User: My target is a bacterial endonuclease: MCKLTKWTVYILLCKDSSFYTGITNDLTRRLLQHENGAGAKYTRGRGPFTVIYKALYNNQGDALKEERRIKQLSKSSKIKLTNNYLADKNEKF
The starting minibinder is: SLKDEIDRIGEENPDLEEHVEEARLNANNPLEAFHNFKMRMKYYGPKSKKSAKAAKELEKLFLQMALKYLKALQ

Modelled complex:
Amino acid sequence: MCKLTKWTVYILLCKDSSFYTGITNDLTRRLLQHENGAGAKYTRGRGPFTVIYKALYNNQGDALKEERRIKQLSKSSKIKLTNNYLADKNEKF
Amino acid sequence: SLKDEIDRIGEENPDLEEHVEEARLNANNPLEAFHNFKMRMKYYGPKSKKSAKAAKELEKLFLQMALKYLKALQ
């Protein structure tokens, strides 16, 4: 076990109020790609973006499973997921 | 080029295009891109028989890029 790469599952709130779900091994780089228009076809032209959910995983496989699960959720279920995250992060609001 | 062929197949197969994008954009080198694409196909897979053939071709092209990269390191 020479190398451990952690993966983040994240959800972006786009300017048009749509949600984008993705995974990455470098959230800072990935967010910059989205903001510069080099992120994904779905997100081009829909910036600026807000991270409304993130969760860290110890391996890519577990992150991919969660990404797939989240993408299959209804918008109301995604909102519930993000509310739990925002409550934990933004309780100071 | 191999990159152009990958881009073309991704554009022709909308259910695979995101996986091509994510494989490359989360990679620091072509070997990582190859592994990323294989992992995405393991958990998502293609949605049609046409896309299944395209996914196999994409995997081969990603492998070819990874092998060129590894050879260049020698």
How does it sit?

Expert: It binds mainly through its second and third helices. On helix 2, Glu22, Leu25 and Asn26 meet a patch including target Tyr20, Thr24 and Arg30. On helix 3, Met39, Arg40, Tyr43 and Tyr44 lie along the target helix carrying Leu64, Glu67 and Arg68. All structures and binding effects here are computed, not measured.

User: Binder Asn26 rests against target Trp7 and Thr24 and hydrogen-bonds with target Ile23, Thr24 and Asn25. With glutamine in place of Asn26, does binding go up, down or stay flat?

Expert: Down, by prediction, so the starting design remains the current lead. No reliable pose emerges. The longer side chain may overshoot closely spaced hydrogen-bond partners.

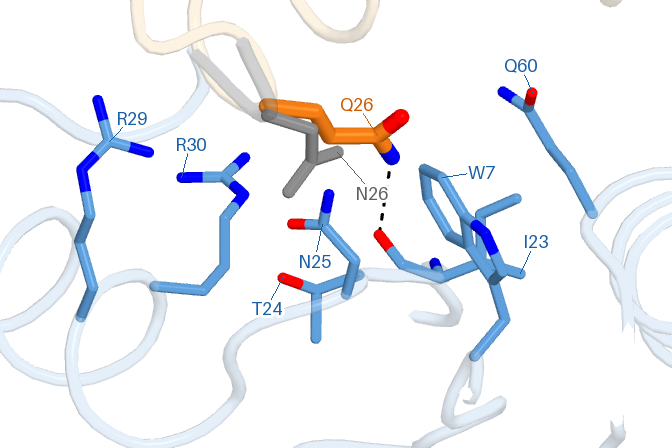
Glutamine (orange) in place of Asn26 (gray), with target residues including Trp7, Ile23 and Thr24 in blue. Only one of the repeated predictions is pictured each time, with dashes for its possible hydrogen bonds; a bond that most other predictions lack is treated as absent in the text.

User: Binder Tyr43 lies against target Gly61, Leu64 and Lys65. Does threonine in its place hurt binding?

Expert: No, predicted binding is essentially unchanged, and tyrosine stays. Threonine still reaches target Leu64 and Lys65, and its backbone still bonds to target Arg68, suggesting the ring is dispensable.

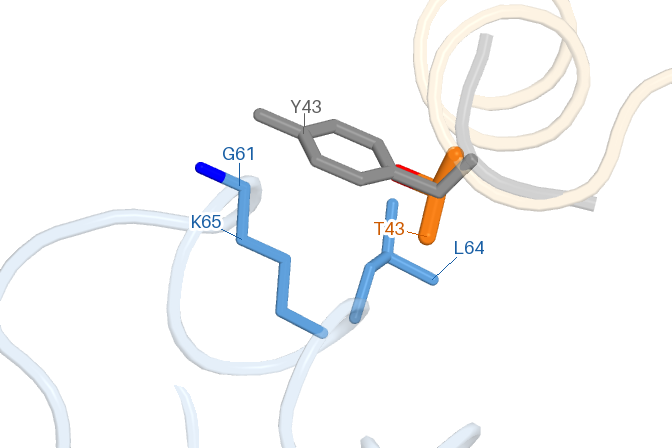
Threonine in place of Tyr43, beside target Gly61, Leu64 and Lys65.

User: Binder Glu18 pairs with target Lys71 near target Glu67, loop residue Asn28 hydrogen-bonds to target Arg29, and Gln64 on helix 4 has no lasting contact. Do asparagine, leucine and lysine in their respective places improve recognition?

Expert: Yes, modelled recognition improves, and this variant becomes the current lead. Asn18 hydrogen-bonds to target Tyr20 and Lys71, Leu28 leans on target Arg29, and Lys64 finds no steady partner. Less repulsion from target Glu67 may help, but no single substitution can be credited.

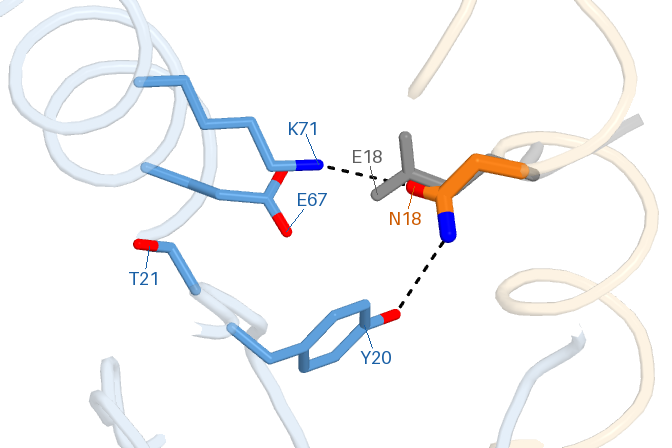
Asparagine in place of Glu18, near target Tyr20, Glu67 and Lys71.

User: Binder Leu25 touches target Arg30, Gln33 and Gly39. With phenylalanine in its place, does the binder become less sticky?

Expert: No, it is predicted to become stickier, and phenylalanine is carried forward. The ring keeps those contacts and adds target Ala38, probably covering the patch more fully.

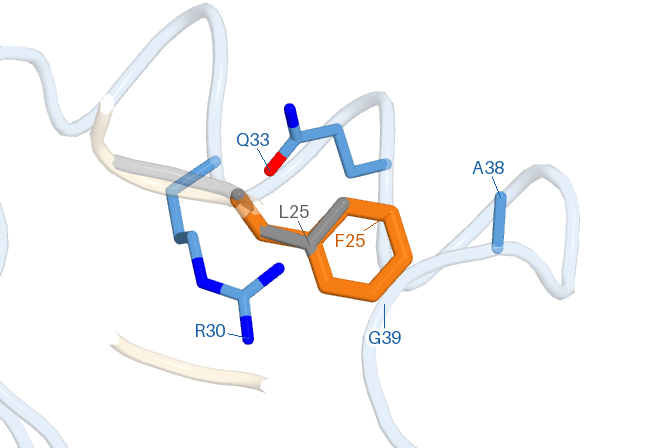
Phenylalanine in place of Leu25, among target Arg30, Gln33, Ala38 and Gly39.

User: Binder Glu22 bonds to target Tyr20 and Arg30, Asn26 to target Ile23 and Thr24, and Tyr44 to target Glu67 and Arg68. Do methionine, glutamate and asparagine in their respective places reduce affinity?

Expert: Yes, expected affinity falls sharply, and the current lead stands. The binder cannot be placed with confidence. Lost polar contacts are a plausible cause, though the three effects cannot be separated.

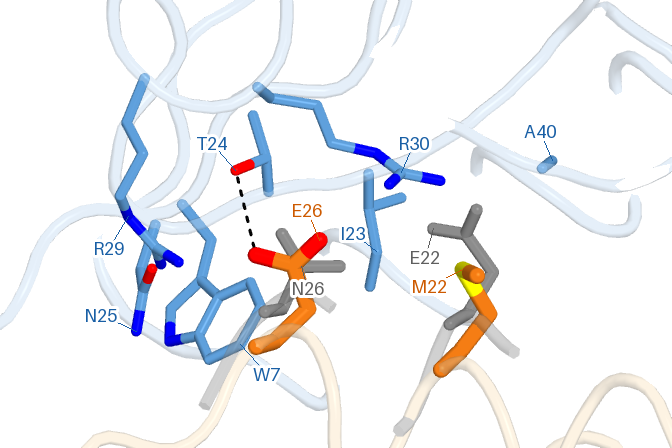
Glutamate in place of Asn26 and methionine in place of Glu22, near target Ile23, Thr24 and Arg30.

User: Binder Tyr43 now rests on target Gly61 and Leu64. Is binding diminished with alanine in its place?

Expert: No, computed binding is about the same, and the current lead is kept. Alanine retains the contact with target Leu64 and the backbone bond to target Arg68, again suggesting the ring adds little.

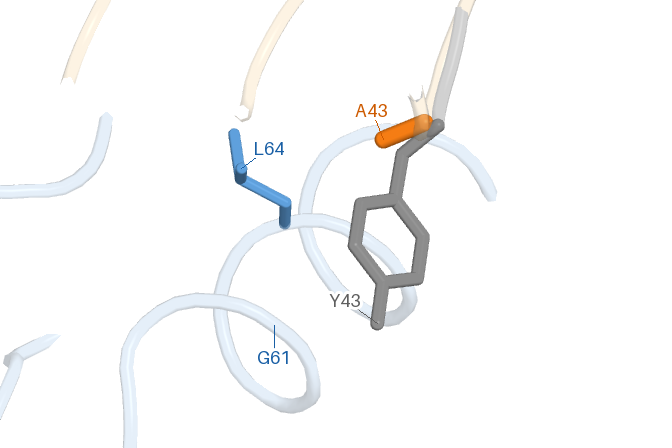
Alanine in place of Tyr43, beside target Gly61 and Leu64.

User: Binder Phe25 covers target Arg30, Gln33, Ala38 and Gly39. Up, down or flat for tyrosine in its place?

Expert: Flat in the prediction, so phenylalanine stays. Tyrosine gains a hydrogen bond to the backbone of target Ala38 but loses contact with target Arg30, perhaps an even trade.

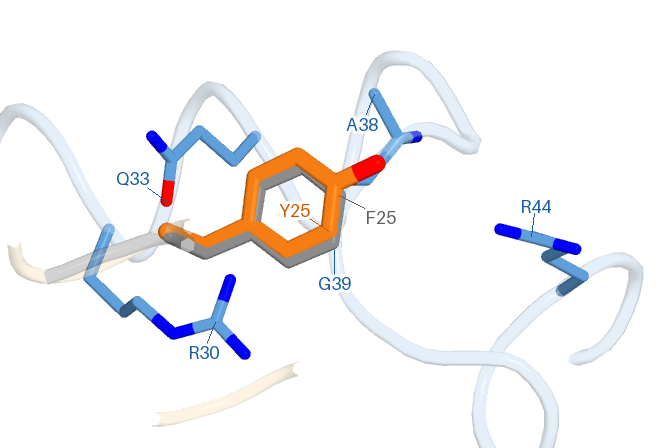
Tyrosine in place of Phe25, near target Arg30, Gln33 and Ala38.

User: Binder Asn26 bonds to target Thr24 and the backbone of target Ile23. Does aspartate in its place hurt binding?

Expert: Yes, it hurts predicted binding and is dropped. Aspartate holds target Trp7 and Thr24 but loses the bond to target Ile23, probably because it lacks the amide's hydrogen-bond donor.

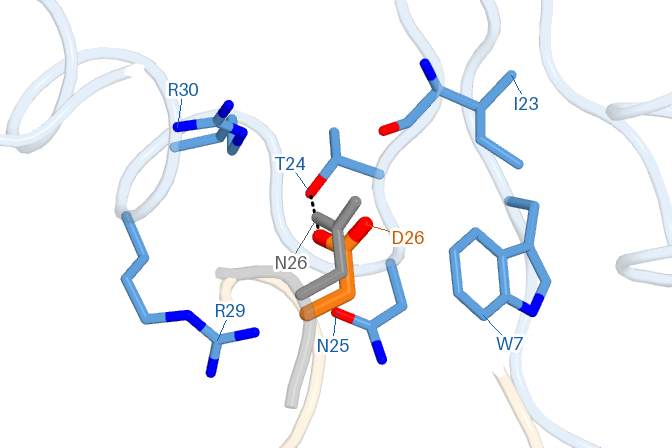
Aspartate in place of Asn26, near target Trp7, Ile23 and Thr24.

User: Binder Arg40 lies on target Leu64 and forms a salt bridge with target Glu67. Does glutamate in its place improve recognition?

Expert: No, modelled recognition worsens greatly, so arginine stays. Glutamate puts a negative charge beside target Glu67, likely turning attraction into repulsion. Binder Asn18 also loses its bond to target Lys71.

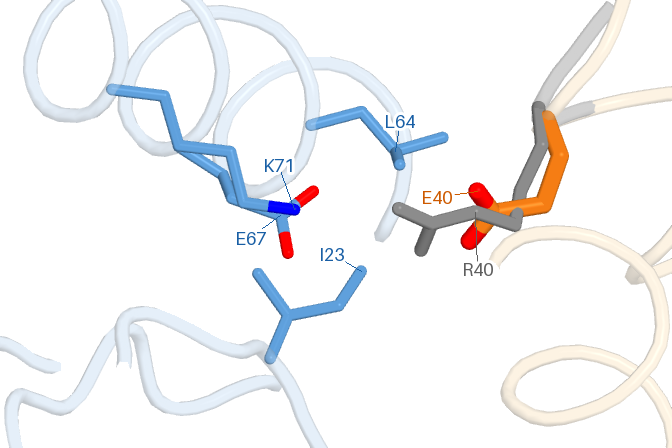
Glutamate in place of Arg40, near target Leu64, Glu67 and Lys71.

User: Binder Glu32 grazes target Met1, Met39 touches target Gln60 and Leu64, and Tyr44 holds target Glu67 and Arg68. With tryptophan, serine and histidine in their respective places, is the binder less sticky?

Expert: Yes, far less sticky by prediction, and the variant is set aside. No dependable pose emerges. Shortening two contacting side chains may loosen helix 3, but any of the three substitutions could be responsible.

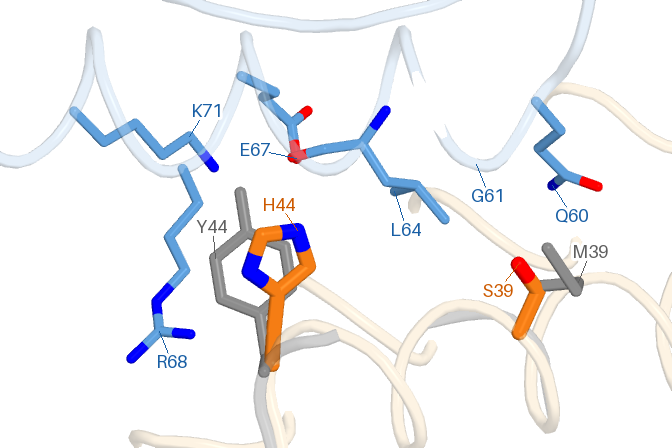
Histidine in place of Tyr44 and serine in place of Met39, laid onto the earlier pose near target Gln60, Leu64, Glu67 and Arg68.

User: Binder Glu22 bonds to target Tyr20 and Arg30, Leu31 on helix 3 has no stable contact, and Tyr43 touches target Gly61 and Leu64. Do aspartate, isoleucine and arginine in their respective places reduce affinity?

Expert: Yes, computed affinity drops steeply, and none is kept. Asp22 still pairs with target Arg30 but misses target Tyr20, and binder Asn18 loses its hydrogen bonds. Ile31 has no steady partner, while Arg43 touches target Leu64. The shorter acid may unsettle the polar network, though its effect is not isolated.

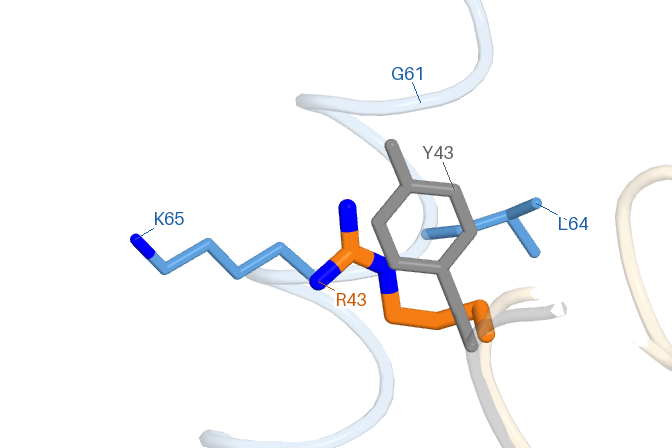
Arginine in place of Tyr43, beside target Gly61, Leu64 and Lys65.

User: Binder Asn36, on helix 3, hydrogen-bonds to target Gln60. Is binding diminished with phenylalanine in its place?

Expert: No, it is predicted to hold about level, and asparagine stays. The ring settles against target Trp7 and Gln60, and the backbone bonds to the latter, which may compensate for the lost amide.

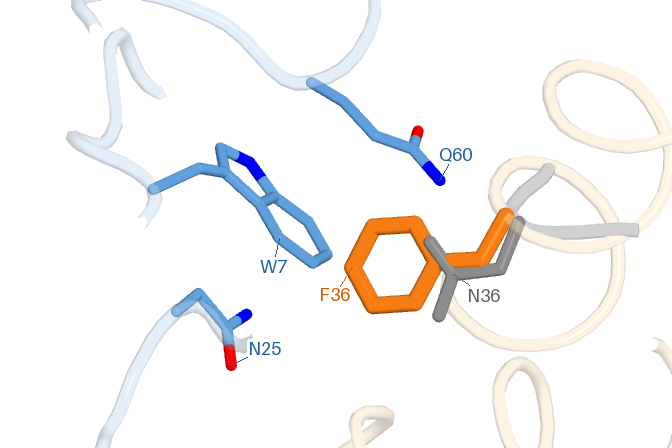
Phenylalanine in place of Asn36, near target Trp7, Asn25 and Gln60.

User: What about threonine in place of Arg40, the binder's link to target Leu64 and Glu67: up, down or flat?

Expert: Far down in the model, so the current lead stands. Threonine only brushes target Leu64 and forms no salt bridge. Since a neutral residue also does badly, arginine's reach and positive charge probably matter.

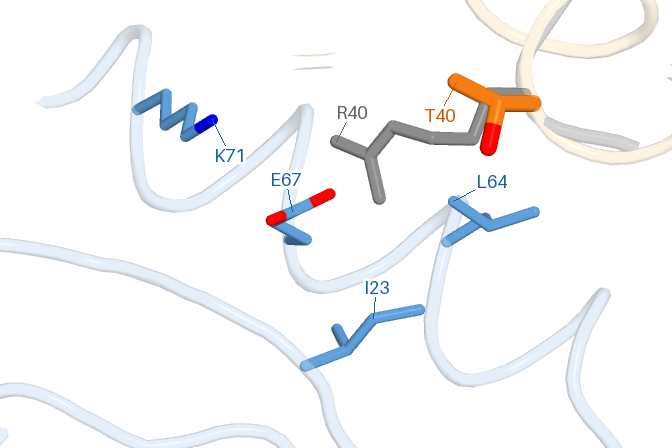
Threonine in place of Arg40, near target Leu64, Glu67 and Lys71.

User: Binder Phe25 covers target Gln33 and Ala38, Asn26 bonds to target Ile23 and Thr24, and Tyr44 to target Glu67 and Arg68. Do aspartate, glutamate and histidine in their respective places hurt binding?

Expert: Yes, predicted binding suffers badly, and the variant is dropped. There is no trustworthy pose to inspect, but disturbing three contact sites together may be too much.

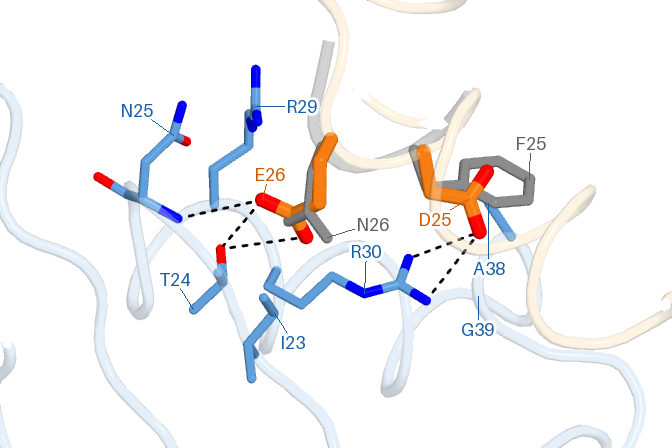
Glutamate in place of Asn26 and aspartate in place of Phe25, near target Thr24, Arg30 and Ala38.

User: Does serine in place of Asn36, which bonds to target Gln60, improve recognition?

Expert: No, computed recognition is much worse, and asparagine stays. Serine still bonds to target Gln60, though binder His35 no longer does and Phe25 loses target Ala38. The His35 bond also disappears with the tolerated phenylalanine, so the contacts do not readily explain the drop.

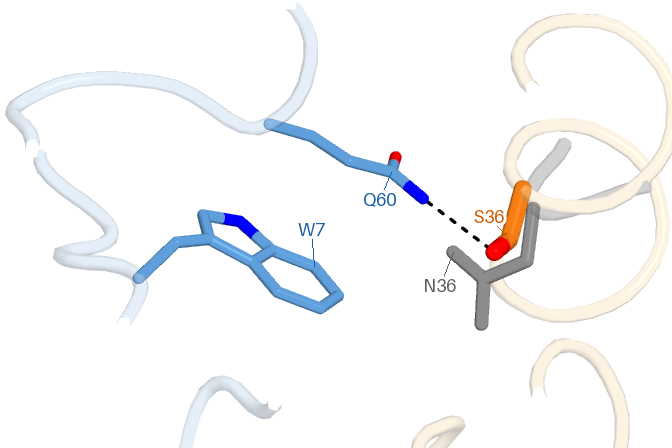
Serine in place of Asn36, near target Trp7 and Gln60.

User: Binder Ala66, on helix 4, makes no lasting target contact. With lysine in its place, is the binder less sticky?

Expert: No, it is predicted to be far stickier and becomes the current lead. Lysine has no steady target partner either, and binder Phe25 loses target Gly39, so the contacts leave this gain unexplained.

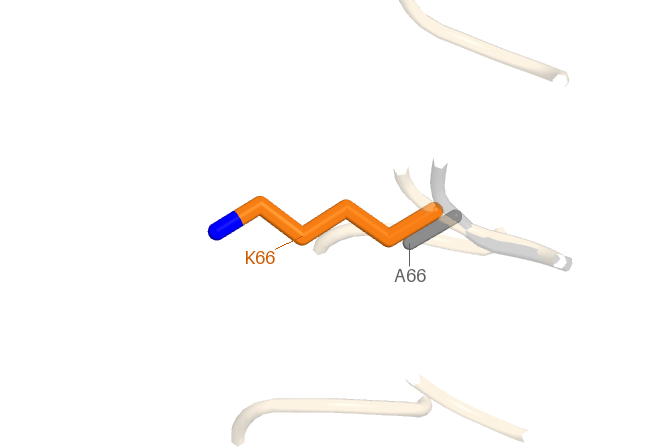
Lysine in place of Ala66, with no target residue close enough to draw.

User: Which design is best overall?

Expert: The one carrying Asn18, Phe25, Leu28, Lys64 and Lys66: SLKDEIDRIGEENPDLENHVEEARFNALNPLEAFHNFKMRMKYYGPKSKKSAKAAKELEKLFLKMKLKYLKALQ
It is predicted to bind far better than the start, with a confidently modelled interface.

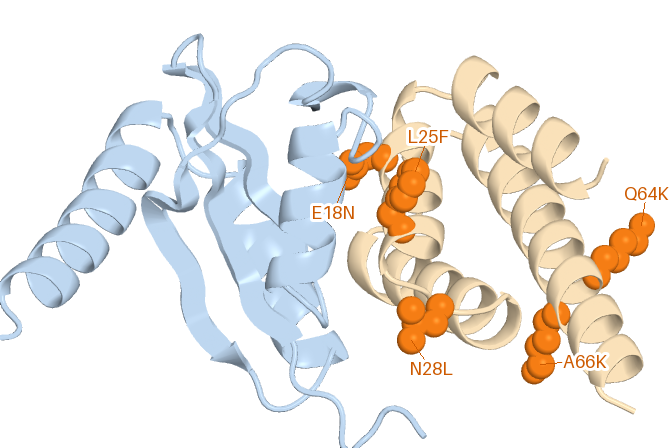
The final complex, with the target pale blue, the binder pale orange and the changed side chains as orange spheres.

User: What does this target want from a binder?

Expert: The predictions favor a short amide at binder position 26, bonding to target Ile23 and Thr24, and a long positive side chain at 40, facing target Glu67. They also favor an aromatic ring at 25, the combination of Asn18, Leu28 and Lys64, and Lys66 outside the interface. Binder Glu22, Met39 and Tyr44 look worth keeping for their salt bridge, packing and hydrogen bonds, although that evidence comes from combined substitutions.

Binder position 43 tolerates small residues, and 36 accepts asparagine or phenylalanine. The predictions disfavor a longer or acidic side chain at 26, an acidic or short one at 40, and serine at 36.